The target is protein-glutamate methylesterase from Pseudomonas.

Target sequence: MVVIGTSSGGLVALREMFGAMPEDFNAPIAITMHIGDRSLLPELLSTASPFPARFAKEGDLLIPGAVLIAPPGSHLLIGNGVVHLGHGAKENYCRPAIDPMFRSAAFSYRERAIAVLLTGELDDGTVGAQAVKSCGGVVVVQDPAEAESPSMPRSALDFFQVDHCLKLRAISPQLSELIRTSSERPNKNVS

Starting binder sequence: MTKKEFIKTPKYKEFKKLQVKTFMKLPKAFDILMKELGFTEDDFLKAFEIQQDVYEKIRKILEK

Co-folded model of the target and the binder:
Amino acid sequence: MVVIGTSSGGLVALREMFGAMPEDFNAPIAITMHIGDRSLLPELLSTASPFPARFAKEGDLLIPGAVLIAPPGSHLLIGNGVVHLGHGAKENYCRPAIDPMFRSAAFSYRERAIAVLLTGELDDGTVGAQAVKSCGGVVVVQDPAEAESPSMPRSALDFFQVDHCLKLRAISPQLSELIRTSSERPNKNVS
Amino acid sequence: MTKKEFIKTPKYKEFKKLQVKTFMKLPKAFDILMKELGFTEDDFLKAFEIQQDVYEKIRKILEK
């Protein structure tokens, strides 16, 4: 399960990352971007993505082949292999917020969760990304030197040891490698 | 005080560390509750909404 958080500069960053993503990418993808009135975000991502992108609905299945985006005014939460739209309080001044998506993914997917934190303002996503790592998942951040708004990826790097700090063009190949190795099992099946 | 200034304060940094410490105890407790008492992931998502409300209230106290 790949969960991606971003804000300022996020559309361009997401388009570049998806432009390097293979068509056979085999994991569910969910995105929280801090958006005010962004009715065009799914359309703009779909033109650069190997998969259709759309706003998530309550109960949407988390399966490969679609990109699900947190809709305006609701948190995207993950549980039992489906999307839950949360209407709780704003977190880190935002709804949708990145931290609740990452926290729910950390709990639901444990070691199968991959959190990606890209360009953005402030520190939303930092605590949630650490939750993903602490539950056995992997954390990838965009190199702050490349980011239009470096605060968000830099906050995570300052707060804990992330697994990968990469430029956008390297993120999709790294995600593909992480998905491939997590699906491989040793010939020795010990319980 | 601006949001950028507030998130750099010691109180805010300690609040974020507390969020992590509190969260790290929940997965093991919930594994026990699911295994022994039939709790579901949906029950935990409801609990996460309560946690969000608590976090927002604490943030408002600290930022004032």

All structures and outcomes here come from computation, and no affinity has been measured.

## Candidate 1: Arg59 to Ala

The complex carrying Arg59 to Ala, in the binder's third helix, is predicted to hold together far less tightly than the starting design. Arginine lies against Tyr93 in a target loop, while alanine makes no lasting contact. Elsewhere, the binder's Val20, Phe48 and Gln52 lose contacts, although its Met24 gains one. The ring probably needs a long side chain to cover it. The starting design remains the template, the best design so far, on which the next swap is made.

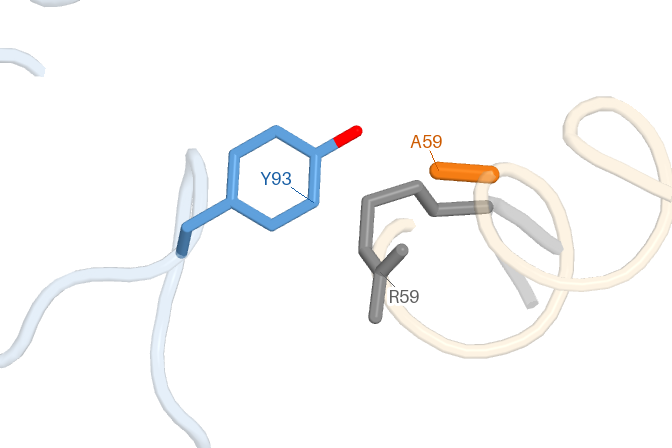
Arg59 to Ala beside the target's Tyr93, with the old side chain gray, the new one orange and target residues blue. Only one of the repeated predictions is pictured each time, with dashes for its possible hydrogen bonds; the text counts only contacts that most of the models share.

## Candidate 2: Leu45 to Ile

The Leu45 to Ile variant behaves in the model as a binder equivalent to the template. From the third helix, both isomers rest on Leu77 and His84 in the target's strands, so this patch seems to accept either branching pattern. Leu45 stays.

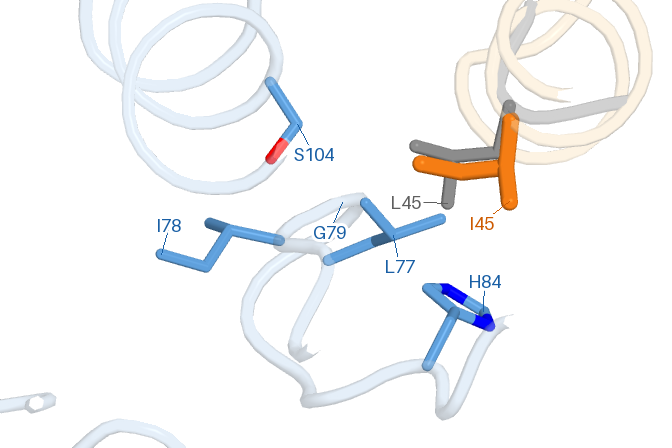
Leu45 to Ile, with the target's Leu77, Ile78, Gly79, His84 and Ser104.

## Candidate 3: Phe48 to His

Introduced into the template's third helix, Phe48 to His produces a large gain in predicted binding. Phenylalanine touches the target's Ser104. Histidine instead settles against Pro100 and Arg103 in the same helical stretch and hydrogen-bonds to the arginine. Its smaller ring offers a nitrogen acceptor that phenylalanine lacks, which plausibly suits this partly polar site.

Other shifts may contribute: the binder's Met34 reaches target Phe107, and its Met24 replaces its Phe23 against target Cys135. This candidate becomes the template.

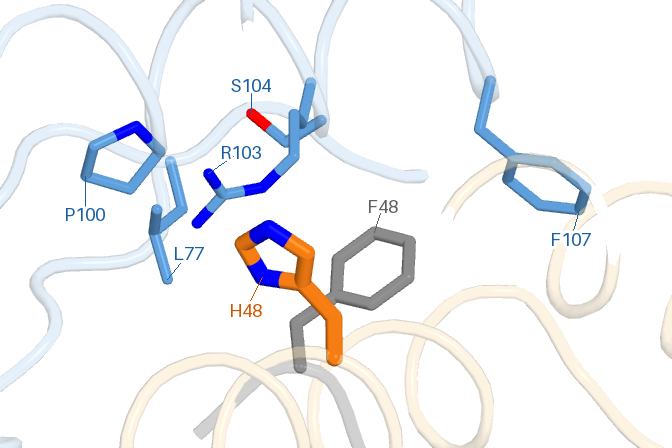
Phe48 to His, with the target's Leu77, Pro100, Arg103, Ser104 and Phe107.

## Candidate 4: Tyr12 to His and Glu63 to Gln

The binder is altered by Tyr12 to His in the second helix and Glu63 to Gln in the third. Its predicted grip is thereby tightened. His12 keeps tyrosine's hydrogen bond to the target's loop residue Asp123 but gives up the packing. Gln63, like glutamate, both touches and hydrogen-bonds to target Tyr93, now without a negative charge.

Nearby, the bond to the backbone of target Ala89 passes from the binder's Gln52 to its Asp53. The contacts do not clearly explain the gain, and neither swap can be credited alone. Both enter the template.

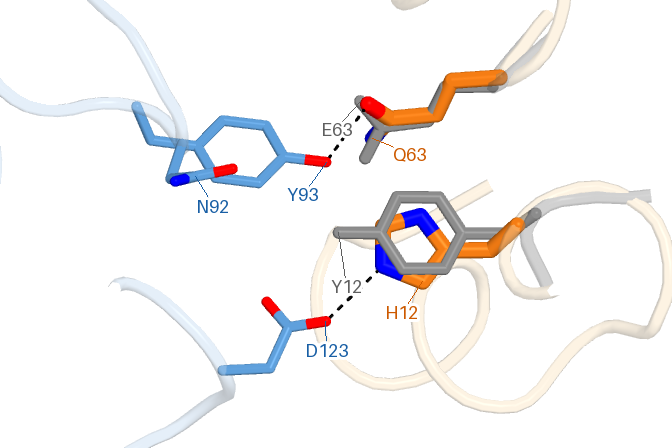
Tyr12 to His and Glu63 to Gln, with the target's Asn92, Tyr93 and Asp123.

## Candidate 5: Pro27 to Val

Pro27 to Val in the binder's second helix, compared with the template, gives tighter predicted binding. Proline touches the target's Phe107, and valine keeps that contact while also reaching Cys135. Its branched hydrocarbon probably fills the nonpolar space between these helical residues better, and it restores a backbone NH to the binder. The binder's Gln52 also regains hydrogen bonds to target His75 and Ala89. Val27 joins the template.

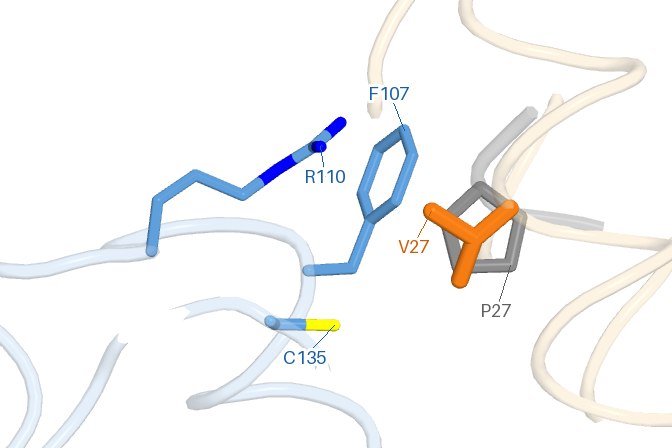
Pro27 to Val, with the target's Phe107, Arg110 and Cys135.

## Candidate 6: Gln19 to Met and Met24 to Leu

Pairing Gln19 to Met with Met24 to Leu, both in the second helix, is likely a wash for predicted binding. Met19 meets the target's Val127 just as glutamine does. Leu24 holds on to target Ser134 but loses methionine's contact with Cys135. Either both swaps matter little or their effects cancel. Neither is kept.

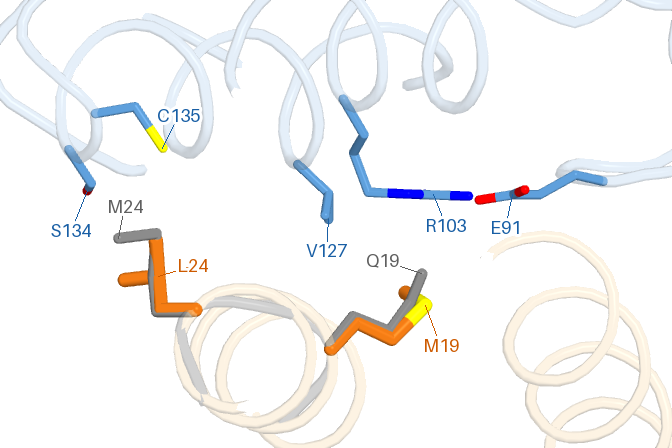
Gln19 to Met and Met24 to Leu, with the target's Glu91, Arg103, Val127, Ser134 and Cys135.

## Candidate 7: Glu56 to Arg

The complex with the Glu56 to Arg variant is computed to be about as tight as the template's. Both third-helix side chains lean on Ala89 in a target loop, suggesting that their carbon stems matter more than their charge. The binder's Gln52 and Asp53 lose hydrogen bonds with no evident net cost. Glu56 stays.

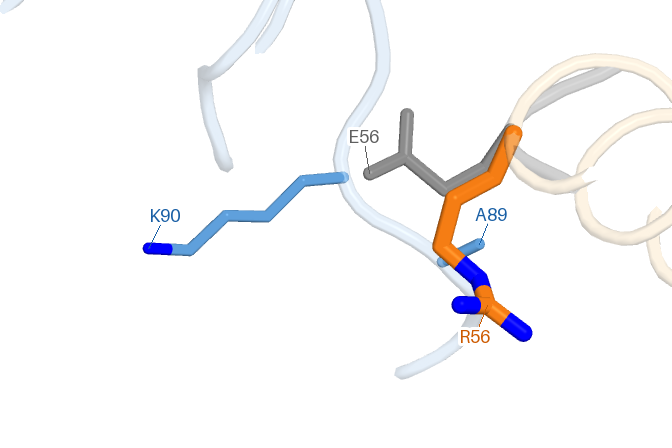
Glu56 to Arg, with the target's Ala89 and Lys90.

## Candidate 8: Gln52 to Ser

The Gln52 to Ser variant is predicted to bind on a par with the template. Glutamine, in the third helix, hydrogen-bonds to the target's His75, Glu91 and Ala89 backbone, while the shorter serine keeps only the Glu91 bond. The lost bonds come and go among other candidates, so they may be worth little. Gln52 stays.

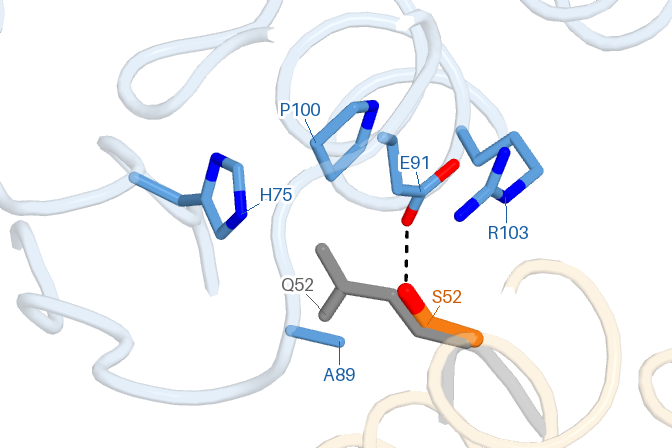
Gln52 to Ser, with the target's His75, Ala89, Glu91, Pro100 and Arg103.

## Candidate 9: Gln63 to Leu

Placed near the end of the template's third helix, Gln63 to Leu produces a loss in predicted binding. Glutamine lies against the target's Tyr93 and hydrogen-bonds to it. Leucine cannot form that bond and only grazes the ring, which probably explains the drop. New contacts from the binder's Gln52 and Glu56 to the same loop do not compensate, and the swap is dropped.

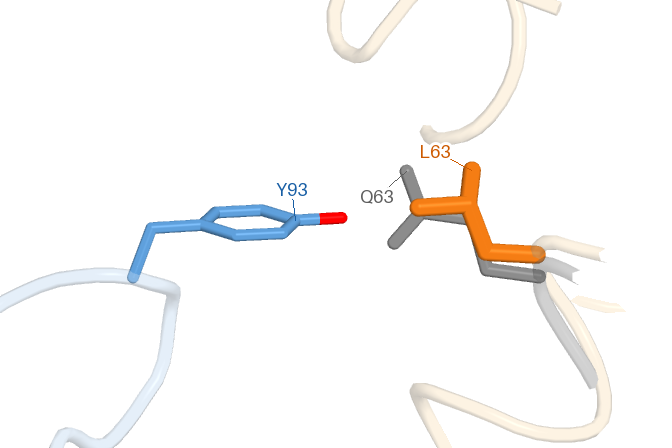
Gln63 to Leu, with the target's Tyr93.

## Candidate 10: Lys4 to Arg

The binder's first helix is altered by Lys4 to Arg. Its modelled grip stays about as it was. Lysine only brushes the target's Leu122, whereas arginine rests against it and forms a salt bridge with Glu121. The added contacts bring no clear benefit, perhaps because water competes for charges at the interface edge. Lys4 stays.

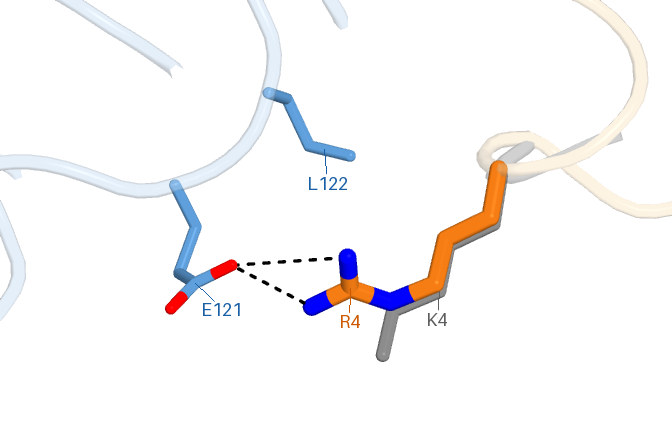
Lys4 to Arg, with the target's Glu121 and Leu122.

## Candidate 11: Asp53 to Asn

Asp53 to Asn in the third helix gives predicted binding equivalent to the template's. These similarly sized side chains both hydrogen-bond to the backbone of target Ala89, so the charge appears unnecessary. The template is unchanged.

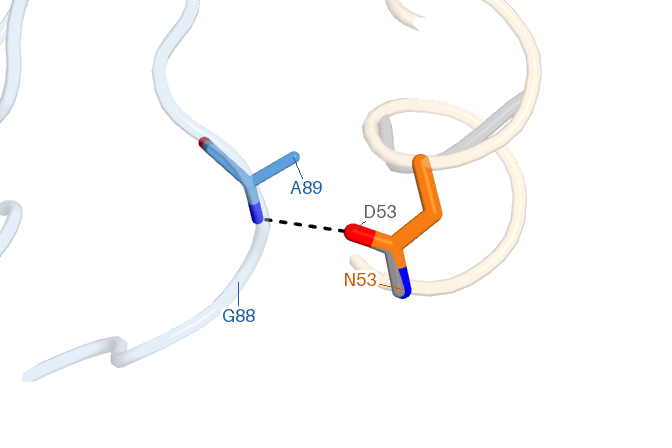
Asp53 to Asn, with the target's Gly88 and Ala89.

## Candidate 12: Phe30 to Tyr

Phe30 to Tyr, in the second helix, likely makes no difference to computed binding. Either aromatic ring sits against the target's Phe107, and the added hydroxyl finds no target partner. Phe30 stays.

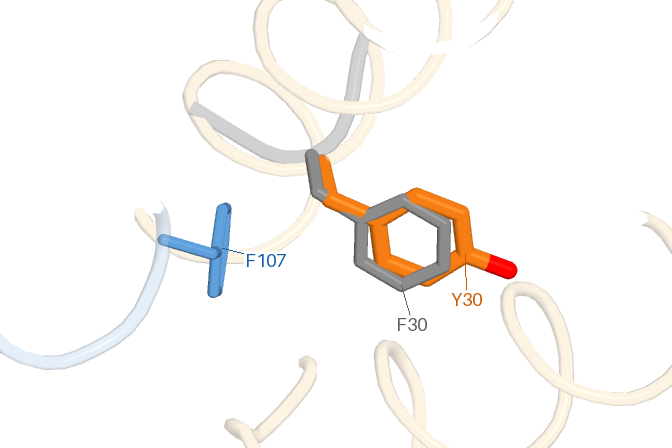
Phe30 to Tyr, with the target's Phe107.

## Candidate 13: Asp31 to Ile and Gln52 to Met

With Asp31 to Ile in the second helix and Gln52 to Met in the third, the complex is predicted to be about as tight as the template's. Ile31 loses aspartate's salt bridge and scarcely reaches the target's Arg110. Met52 trades glutamine's hydrogen bonds for nonpolar contact with target His75 and Pro100. The salt bridge may be dispensable, or the new packing may offset its loss. Neither swap is kept.

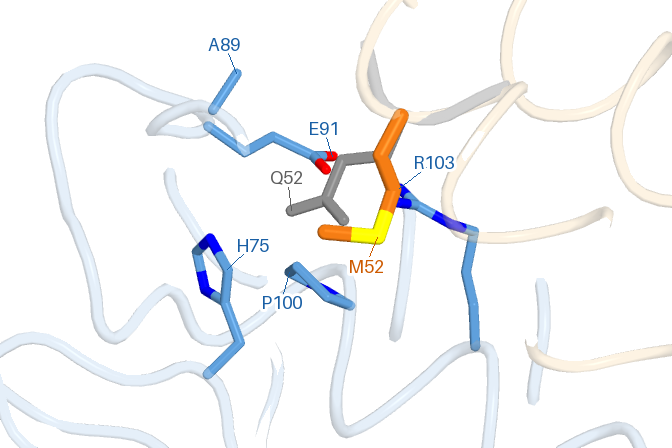
Gln52 to Met, with the target's His75, Ala89, Glu91, Pro100 and Arg103.

## Candidate 14: Phe23 to Ile and Asp53 to Glu

The variant combining Phe23 to Ile and Asp53 to Glu behaves in the model as a weaker binder than the template. In the second helix, phenylalanine spans the target's Arg103 and Ala131, but the smaller isoleucine reaches only Arg103. In the third, the longer glutamate loses aspartate's bond to the backbone of target Ala89. Either loss could be responsible, though candidate 7 sheds that bond without net harm, which hints at the missing ring. Both swaps are dropped.

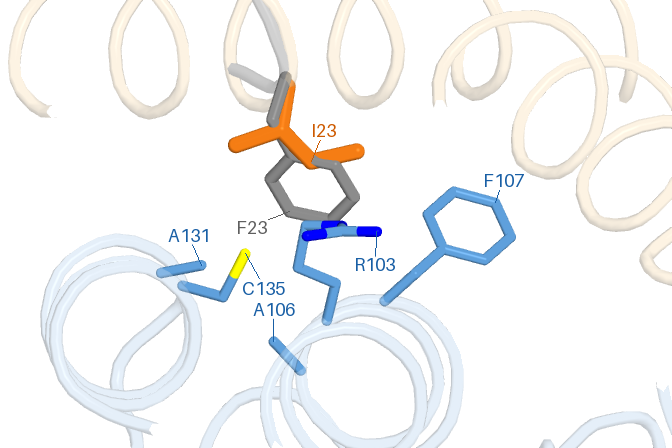
Phe23 to Ile, with the target's Arg103, Ala106, Phe107, Ala131 and Cys135.

## Candidate 15: Tyr55 to His and Gln63 to Met

Introduced together into the third helix, Tyr55 to His and Gln63 to Met lower predicted binding relative to the template. Tyrosine lies against the target's Arg103, while the shorter histidine finds no stable contact. Met63 still touches target Tyr93 but lacks glutamine's hydrogen bond. This echoes the leucine result at position 63, although the two swaps cannot be separated here. Neither is kept.

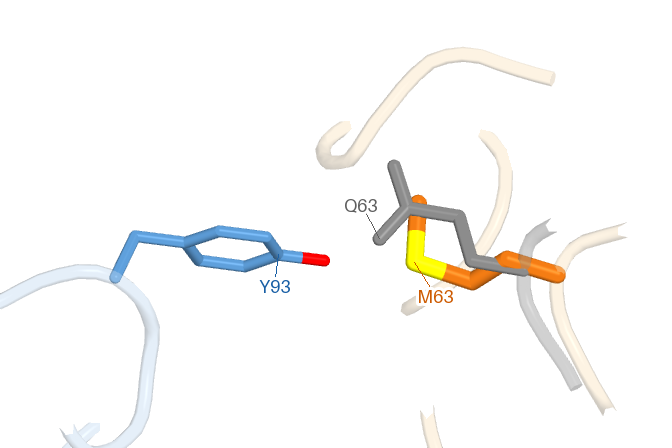
Gln63 to Met, with the target's Tyr93.

## Candidate 16: Met34 to Leu

The binder's second helix is altered by Met34 to Leu. Its predicted hold on the target is essentially unchanged. Both side chains contact target Phe107, which seems to accept either medium-sized hydrophobic group here. Met34 stays.

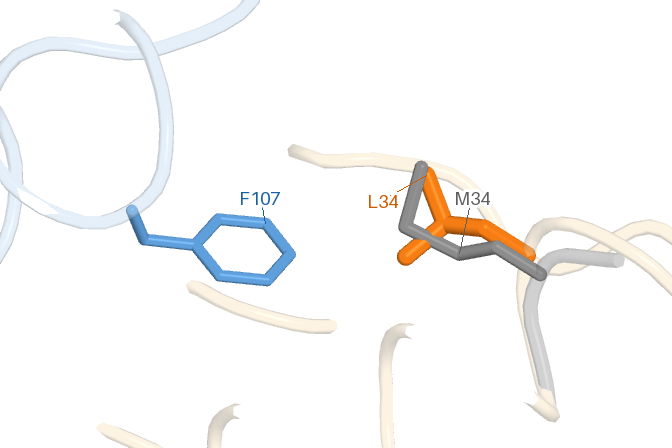
Met34 to Leu, with the target's Phe107.

## Candidate 17: Asp42 to Gln

Asp42 to Gln in the third helix yields about the same predicted binding as the template. Aspartate hydrogen-bonds to His84 on a target strand, whereas glutamine simply rests against it. The binder's Glu49 also gains a bond to the backbone of target His87, so the changes may balance. Asp42 stays.

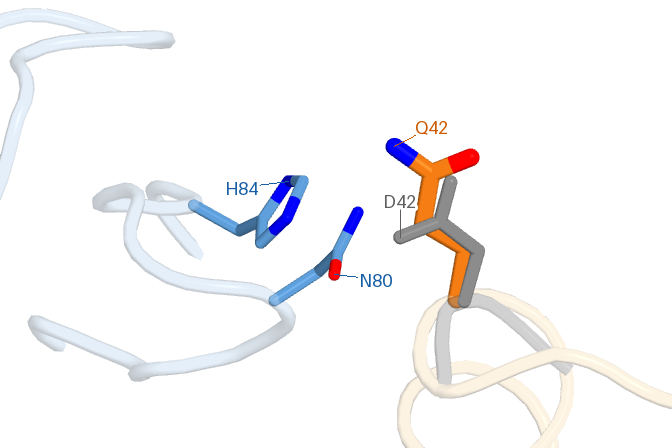
Asp42 to Gln, with the target's Asn80 and His84.

## The final design

The best design overall is candidate 5, which carries Tyr12 to His, Pro27 to Val, Phe48 to His and Glu63 to Gln. It is predicted to bind far better than the starting design, with a confidently modelled interface.

Final binder sequence: MTKKEFIKTPKHKEFKKLQVKTFMKLVKAFDILMKELGFTEDDFLKAHEIQQDVYEKIRKILQK

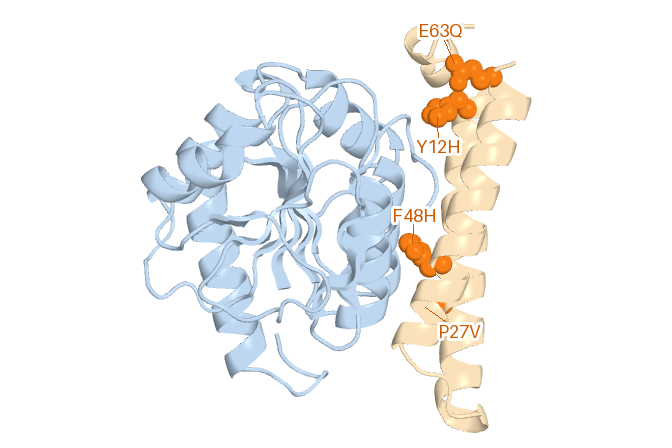
The whole final complex, with the target pale blue, the binder pale orange and side chains that differ from the start shown as orange spheres.

## What this target wants

Around the target's Pro100 and Arg103, the predictions favor histidine at binder position 48, a ring that can both pack and hydrogen-bond. They also lean toward large aromatics at binder positions 23 and 55, though the evidence there comes from paired swaps. At the target's Phe107 and Cys135, they favor valine over proline at binder position 27, beside hydrophobic residues at 30 and 34 that tolerate conservative swaps.

At the target's Tyr93, the predictions favor a long arginine at binder position 59 and a hydrogen-bonding side chain such as glutamine at 63. Histidine at binder position 12 keeps a bond to target Asp123, but its benefit is seen only together with Gln63.

Binder positions 4, 42, 45, 52, 53 and 56 each accept an alternative with no clear predicted change, so an extra salt bridge or hydrogen bond is no guarantee of a gain. The predictions argue most directly against cutting Arg59 back to alanine or making position 63 nonpolar, and more tentatively against shrinking the rings that flank the target's Arg103.